Student: How does a small binder grip a surface that mixes charged side chains with exposed hydrophobic ones? The target is a rhodanese-related sulfurtransferase from Bacteroidota.

Target sequence: MKKIITIFLLSFSAGTALHAQQMYVQTHSDKIAVTPAIEKKLLNDIAQGKAYLVDVRTPEEYNLKHLKYAANINIKSADFADQVKKLDKNKQVYLYCHSGNRSGRAADSLQTLGYHLSYNIGALDSLTKAGFPVQ

Starting minibinder: QPPPPRPKTEDEVFDDLYDEFIENIPPEELKKVDDFGSEFDDELKKRYKEERKKLGIPAVPDPNDPEADKKLYEKLYKLLEKLFPETLEKLAQ

Folding the sequences together gives this model.
Amino acid sequence: MKKIITIFLLSFSAGTALHAQQMYVQTHSDKIAVTPAIEKKLLNDIAQGKAYLVDVRTPEEYNLKHLKYAANINIKSADFADQVKKLDKNKQVYLYCHSGNRSGRAADSLQTLGYHLSYNIGALDSLTKAGFPVQ
Amino acid sequence: QPPPPRPKTEDEVFDDLYDEFIENIPPEELKKVDDFGSEFDDELKKRYKEERKKLGIPAVPDPNDPEADKKLYEKLYKLLEKLFPETLEKLAQ
Repeated sequence: MKKIITIFLLSFSAGTALHAQQMYVQTHSDKIAVTPAIEKKLLNDIAQGKAYLVDVRTPEEYNLKHLKYAANINIKSADFADQVKKLDKNKQVYLYCHSGNRSGRAADSLQTLGYHLSYNIGALDSLTKAGFPVQ
Repeated sequence: QPPPPRPKTEDEVFDDLYDEFIENIPPEELKKVDDFGSEFDDELKKRYKEERKKLGIPAVPDPNDPEADKKLYEKLYKLLEKLFPETLEKLAQ
């Protein structure tokens, strides 16, 4: 799809995951608020394997407590890009961390790697309070 | 062409520093933070903002100084090192 750039700009101005202000630049690193309206579908898609849930924190943080169904891909790992490349680019990728900052950086990195359905969904504690199951 | 990155907010600077700090603490300290949940994060951020202002440390880097990020982050990271145990002690009471 060599001419995706034109469609991409239109998608930025109208997409559900995009944040405006020619947000096509910031939307790939911007945070999506997980509202009650989308939470149920998001959790169902993750539970069924239709979307990825990725914890980009350290293994030490992950092993202590993490969201159910989350895979751990540490944003600071030397092989982060290699681990991400195993993901299906046609599936949505929901990224979280402790505060939402590392997952914003991870969303930018995934966009660069061609994962255009990647989204920062913020902080572990906020998602837990929103109803995401914990392990 | 993408627009230039927007300036970081004070909360974004704190989150950068706190993420780096959390990655480097011993496991027993990490567990204490996790046990308090967001209460610890909220109290630490509150104390950070209060002390940063009291010490006259800028909230965000000066965009006109190429070394601004490093100088500021070093000062604020040391502030976190001081406030972390004090915040744990307060919440444990």

Tutor: It has to offer partners for the charges it buries while fitting the nonpolar patches. Every structure and outcome here is computed from models of the complex, not measured.

Student: What does L30A/L91Y do to the starting binder?

Tutor: It is predicted to be damaging, so the start remains the running best. Leu30, in binder helix 2, rests against the target's Glu60, Glu61 and Leu64, and alanine probably cannot fill that space. Position 91 has no regular contact. The variant has no reliable placement, leaving the cause open.

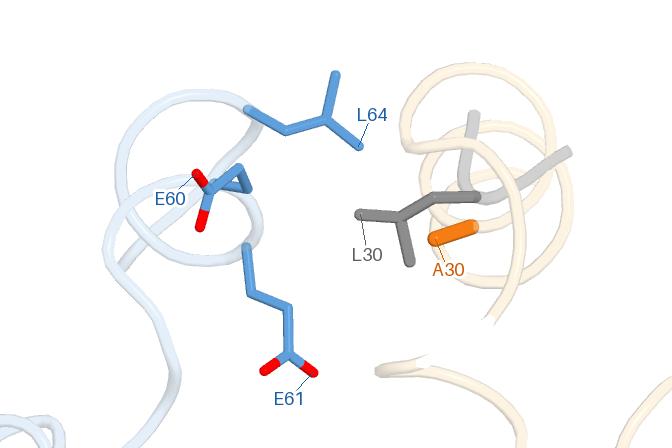
L30A near the target's Glu60, Glu61 and Leu64, with the old side chain gray, the new one orange and target residues blue. Only one of the repeated predictions is pictured each time, with dashes for its possible hydrogen bonds; the discussion ignores those that don't recur across predictions.

Student: And K8Q/Y18A?

Tutor: The modelled interface improves greatly, making this the running best. Loop residue Lys8 has no lasting partner, whereas Gln8 lies against the target's Met23, which may prefer an uncharged neighbor. Ala18, in helix 1, gives up the tyrosine's contact with target His98. The binder also shifts, bringing its Tyr73 and Leu88 onto target Ala20 and Ile5, so neither mutation can take sole credit.

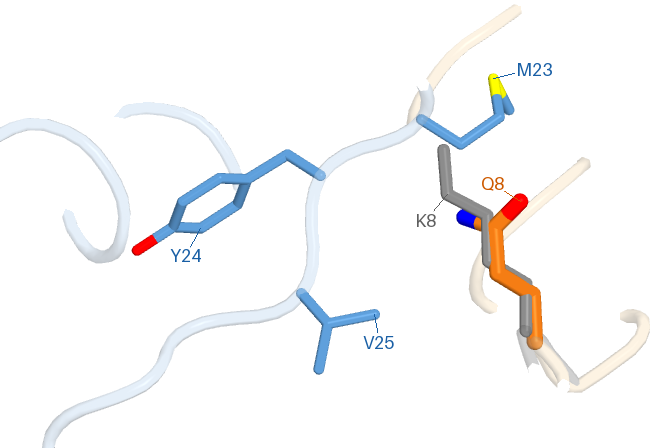
K8Q beside the target's Met23, Tyr24 and Val25.

Student: What about D19N/E23K/E89K?

Tutor: This comes out far behind in the prediction, with no dependable pose. In binder helix 1, Asp19 forms a salt bridge with target Arg102, and Glu23 with Lys76 and Arg102. Neutralizing one acid and reversing the other likely spoils that pairing. Binder Glu89 has no regular partner.

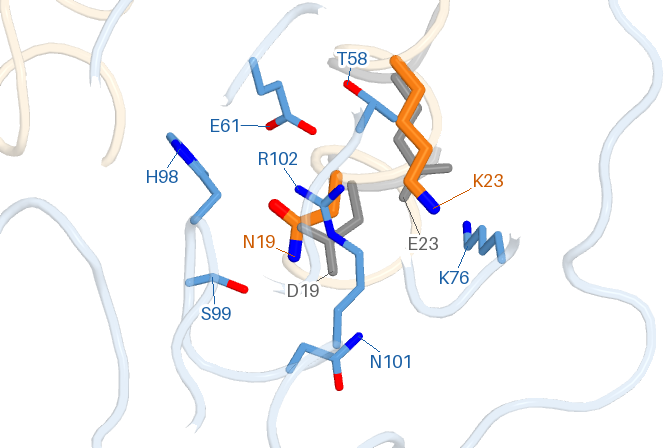
E23K and D19N near the target's Lys76, Asn101 and Arg102.

Student: How does N24Y/I25L/L30P/E74D fare?

Tutor: It is predicted to destabilize the complex severely, and no clear arrangement emerges. Binder Asn24 and Glu74 have no stable contacts, and Ile25 only grazes target Leu9. Proline at 30 replaces the leucine on target Leu64 and may distort helix 2.

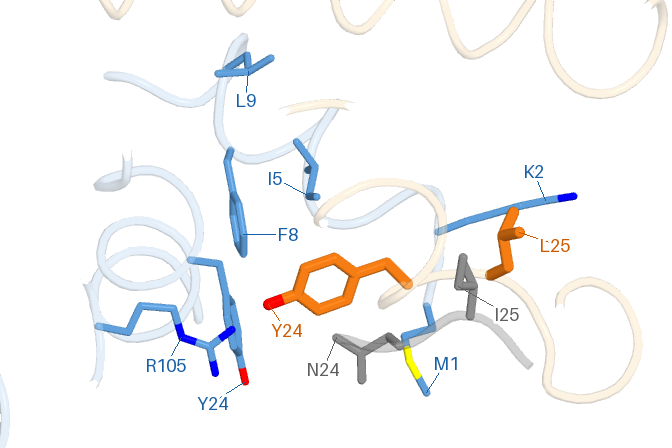
N24Y and I25L with the target's Ile5, Phe8 and Leu9.

Student: What happens with D19R/S38K/Y77E?

Tutor: Affinity is expected to fall sharply, and the binder finds no convincing position. Arg19 would face the target's like-charged Arg102. Lysine replaces Ser38 of helix 3, whose small hydroxyl hydrogen-bonds to target Asp125 and Lys129. Glutamate replaces the Tyr77 ring lying on target Phe12. Any of these could matter.

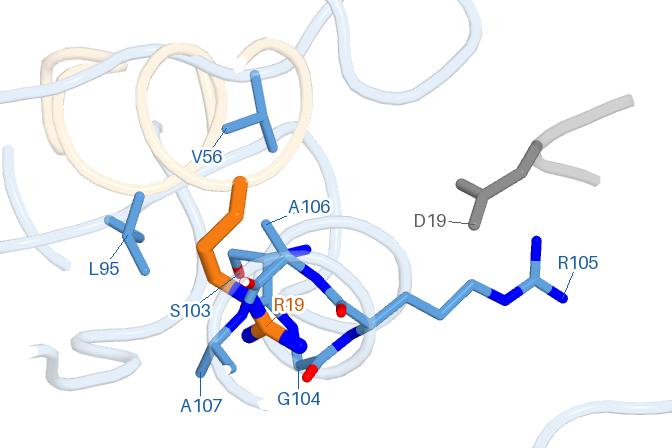
D19R with target residues including Ser103, Gly104 and Arg105.

Student: And D16S/D19T/Y77V?

Tutor: The modelled interface deteriorates badly, leaving no trustworthy pose. Binder Asp16 and Asp19 both hydrogen-bond to target Asn101, and they pair with Arg105 and Arg102 respectively. Serine and threonine can hydrogen-bond but lack the charge, which may be what counts. Val77 also removes the ring next to target Phe12.

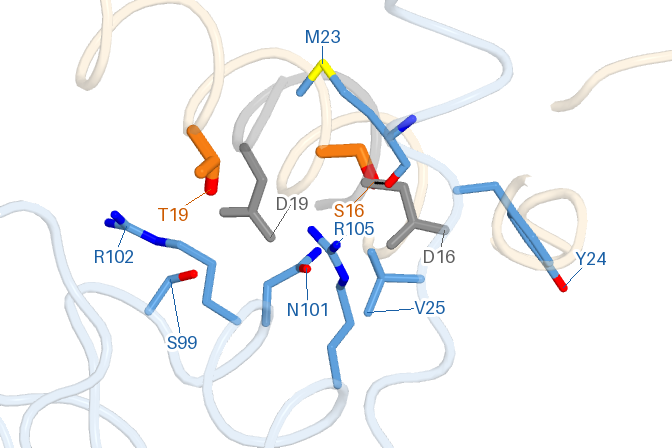
D19T and D16S near the target's Asn101, Arg102 and Arg105.

Student: What does Q8M/F21M do?

Tutor: It is predicted to stabilize the complex and becomes the running best. Where Gln8 touches only target Met23, Met8 extends across Tyr24 and Val25 too, and its backbone hydrogen-bonds to that of Met23. This closer fit to a hydrophobic loop may explain the gain. Binder position 21 has no regular contact either way, and Leu88 leaves target Ile5.

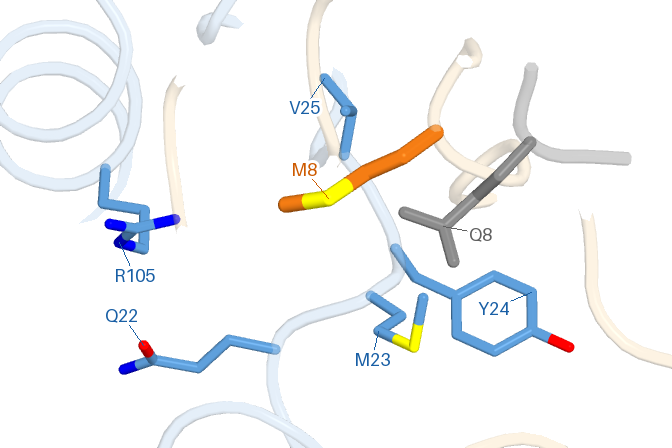
Q8M beside the target's Met23, Tyr24 and Val25.

Student: How about L17Q/E20D/K70I/L88T?

Tutor: That is predicted to be very damaging, with no reliable placement. Glu20, in binder helix 1, lies against target Gly15 and hydrogen-bonds to His19, and the shorter aspartate may not reach. Binder Lys70 only brushes target Ala20. Leu17 and Leu88 have no regular target contact, though making them polar could disturb the binder's fold.

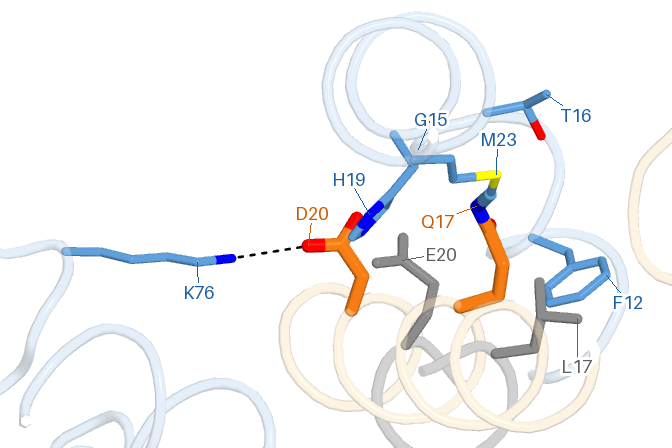
E20D and L17Q near the target's Phe12, Gly15 and His19.

Student: And P7H/E20D/Y77H/L88A?

Tutor: It comes out far behind in the prediction. Asp20 loses the glutamate's contacts with target Gly15 and His19, supporting the idea that length matters. His7 stays on target Tyr24, adding a hydrogen bond to its backbone, His77 stays on Phe12, and position 88 remains unengaged. The binder shifts, with its Pro27 gaining target Glu60 while its Asp34 and Asp41 lose contact with Lys65 and His98.

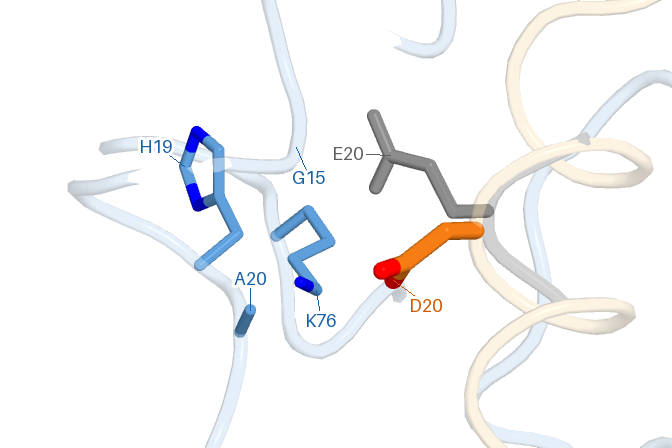
E20D near the target's Gly15, His19 and Lys76.

Student: What comes of A18Y/D34L/P61W/D69N?

Tutor: These mutations are expected to enhance affinity, and the running best adopts them all. The restored Tyr18 meets target His98 again, so the earlier gain may have owed little to alanine. In helix 2, Leu34 gives up the aspartate's salt bridge to target Lys65 but offers Leu64 a hydrophobic partner. Trp61 takes over the proline's contact with target Met23, while Asn69 touches it more lightly than aspartate does. Their contributions cannot be separated.

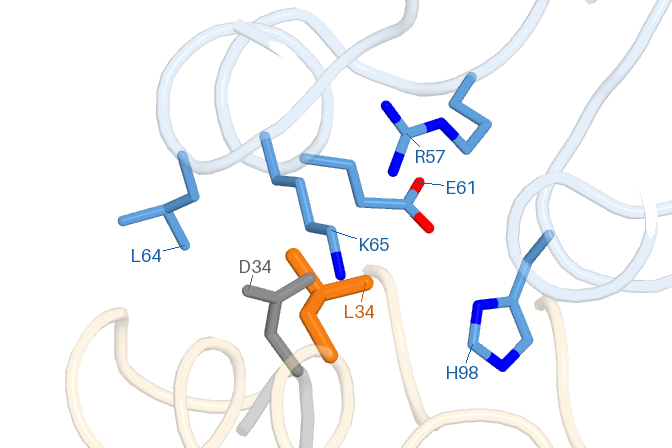
D34L beside the target's Leu64 and Lys65.

Student: What about P26S/D41Y/F84I?

Tutor: The modelled interface deteriorates markedly. Asp41, in binder helix 3, hydrogen-bonds to target His98, whereas the bulkier tyrosine lies against Ser99 instead. The binder moves, and although its Tyr18 gains a hydrogen bond to His98, its Glu20 loses the one to target His19. Positions 26 and 84 stay unengaged, which makes Tyr41 the likeliest cause.

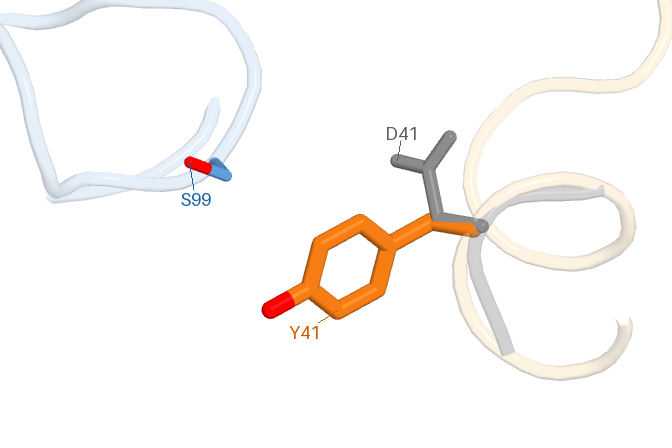
D41Y beside the target's Ser99.

Student: And M8Q/M21F/V60S?

Tutor: This variant comes out ahead in the prediction and becomes the running best. Gln8 lies on target Met23 and Val25 and hydrogen-bonds to the backbone of Gln22, in place of methionine's backbone bond to Met23. Phe21 now meets target Phe8, where Met21 has no partner. Position 60 has no regular contact either way. Since this undoes an earlier favorable pair, the preferences at 8 and 21 probably depend on the surrounding residues.

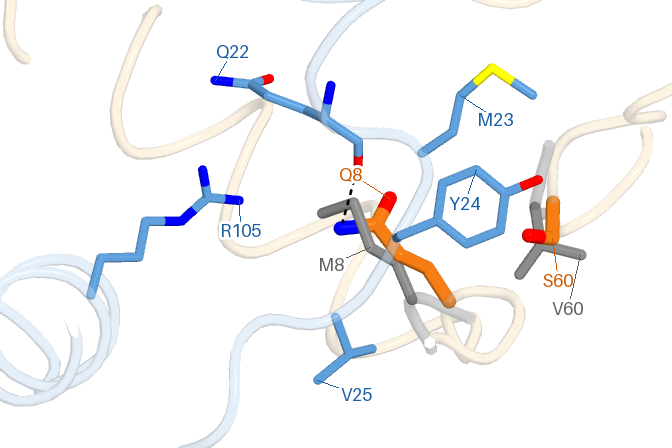
M8Q and V60S with the target's Gln22, Met23, Tyr24 and Val25.

Student: How does P3N/L30M/P85N turn out?

Tutor: It is predicted to be advantageous, and the running best takes these mutations. Met30 keeps the leucine's contacts with target Glu61 and Leu64 but not Glu60. Asn3 loses a faint touch on target Thr27, and Asn85 trades the proline's contact with Met1 for a slight one with Ile4. Binder Glu23 gains packing against target Arg102, but the contacts do not clearly explain the improvement.

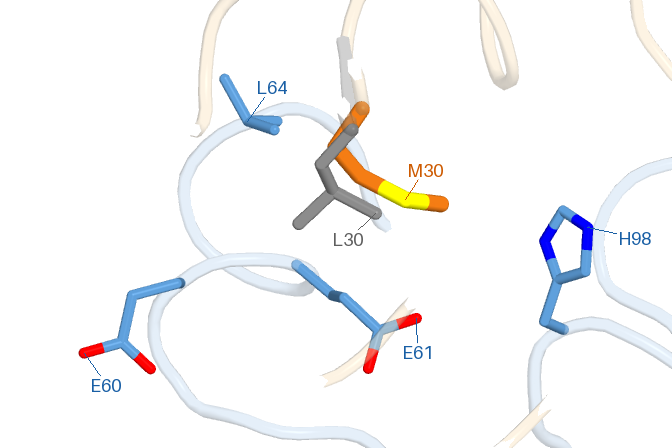
L30M near the target's Glu60, Glu61 and Leu64.

Student: What does P7S/V33Q do?

Tutor: It is predicted to destabilize the complex strongly. Gln33, in helix 2, hydrogen-bonds to target His98, which valine only grazes, but Ser7 loses the proline's contact with target Tyr24. The binder shifts, its Gln8 and Trp61 lose interactions with target Met23, and its Ile22 leaves His98. The rigid proline may help hold the binder's loop in place.

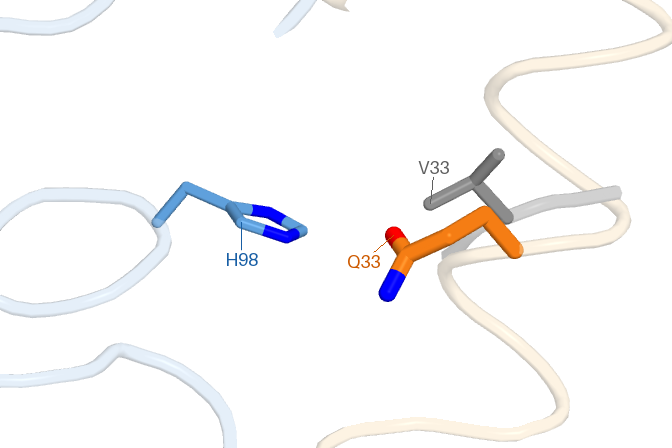
V33Q beside the target's His98.

Student: And E23K/E74Y/F84M?

Tutor: Affinity is expected to drop steeply, and no credible pose remains. Binder positions 74 and 84 have no regular contacts, while Glu23 lies against target Thr58 and pairs with Lys76 and Arg102. Both variants carrying Lys23 fare badly, consistent with charge repulsion.

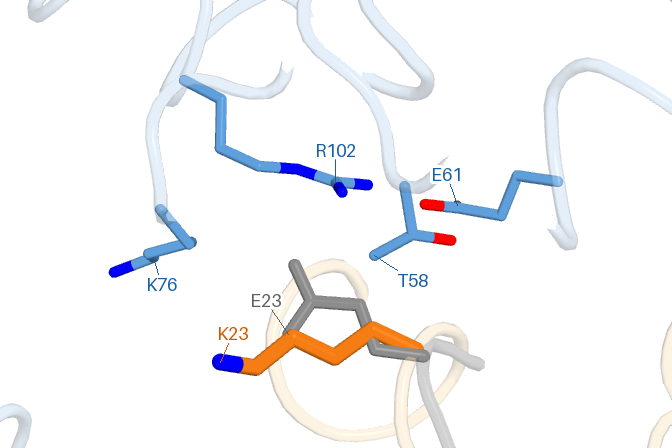
E23K near the target's Thr58, Lys76 and Arg102.

Student: What about M30L/G37L/Y73D/E81Q?

Tutor: The prediction puts it far behind, without a settled pose. Tyr73, in binder helix 4, covers target Gly15, Thr16 and His19, which a small, charged aspartate probably cannot do. Leucine at 37 could crowd target Asp125, which the glycine just touches. Leu30 sits comfortably on target Leu64 in earlier designs, and Glu81 only skims target Ile4 and Phe8, so those mutations seem less suspect.

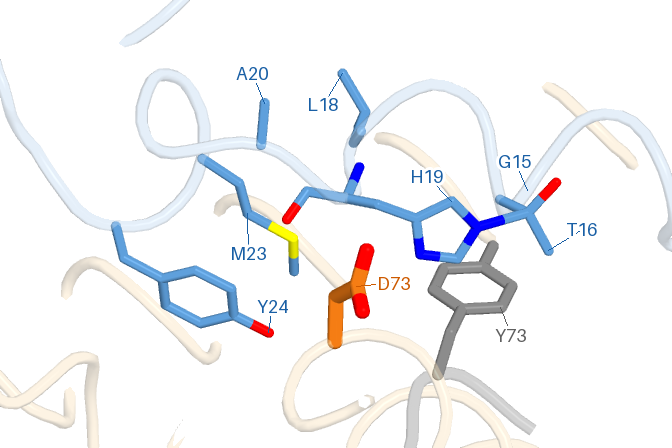
Y73D near the target's Gly15, Thr16 and His19.

Student: Which design is best overall?

Tutor: The one reached with P3N/L30M/P85N. It comes out far ahead of the start in the prediction, with a confidently modelled interface.

Final sequence: QPNPPRPQTEDEVFDDLYDEFIENIPPEEMKKVLDFGSEFDDELKKRYKEERKKLGIPASWDPNDPEANKKLYEKLYKLLEKLFNETLEKLAQ

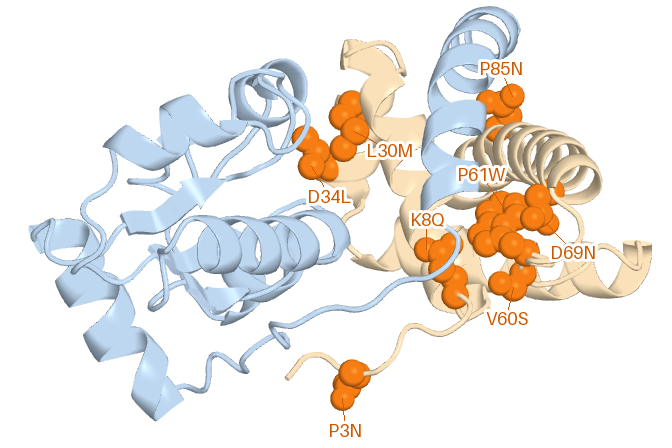
The whole final complex, with the target pale blue, the binder pale orange and side chains that differ from the start as orange spheres.

Student: So what does this target want from a binder?

Tutor: The predictions favor an acidic face on binder helix 1, with Asp16, Asp19 and Glu23 meeting the target's Arg105, Asn101, Arg102 and Lys76. They also favor keeping small, polar Ser38 at target Asp125 and Lys129, and Asp41 at His98.

Around those polar anchors, they favor nonpolar cover: methionine or leucine at binder position 30 and leucine at 34 against target Leu64, and aromatic rings at 73 and 77 along the target helix from Ser11 to His19. At the target's Met23 to Val25 loop, the favored designs combine Pro7, glutamine or methionine at 8, and Trp61.

The predictions argue against removing or reversing the acidic charges, shortening Glu20, adding bulk at 37, 38 or 41, and shrinking the side chains at 30, 73 or 77. Because every variant combines mutations, these preferences are inferences, best supported at the repeatedly changed binder positions 19, 20, 23 and 77.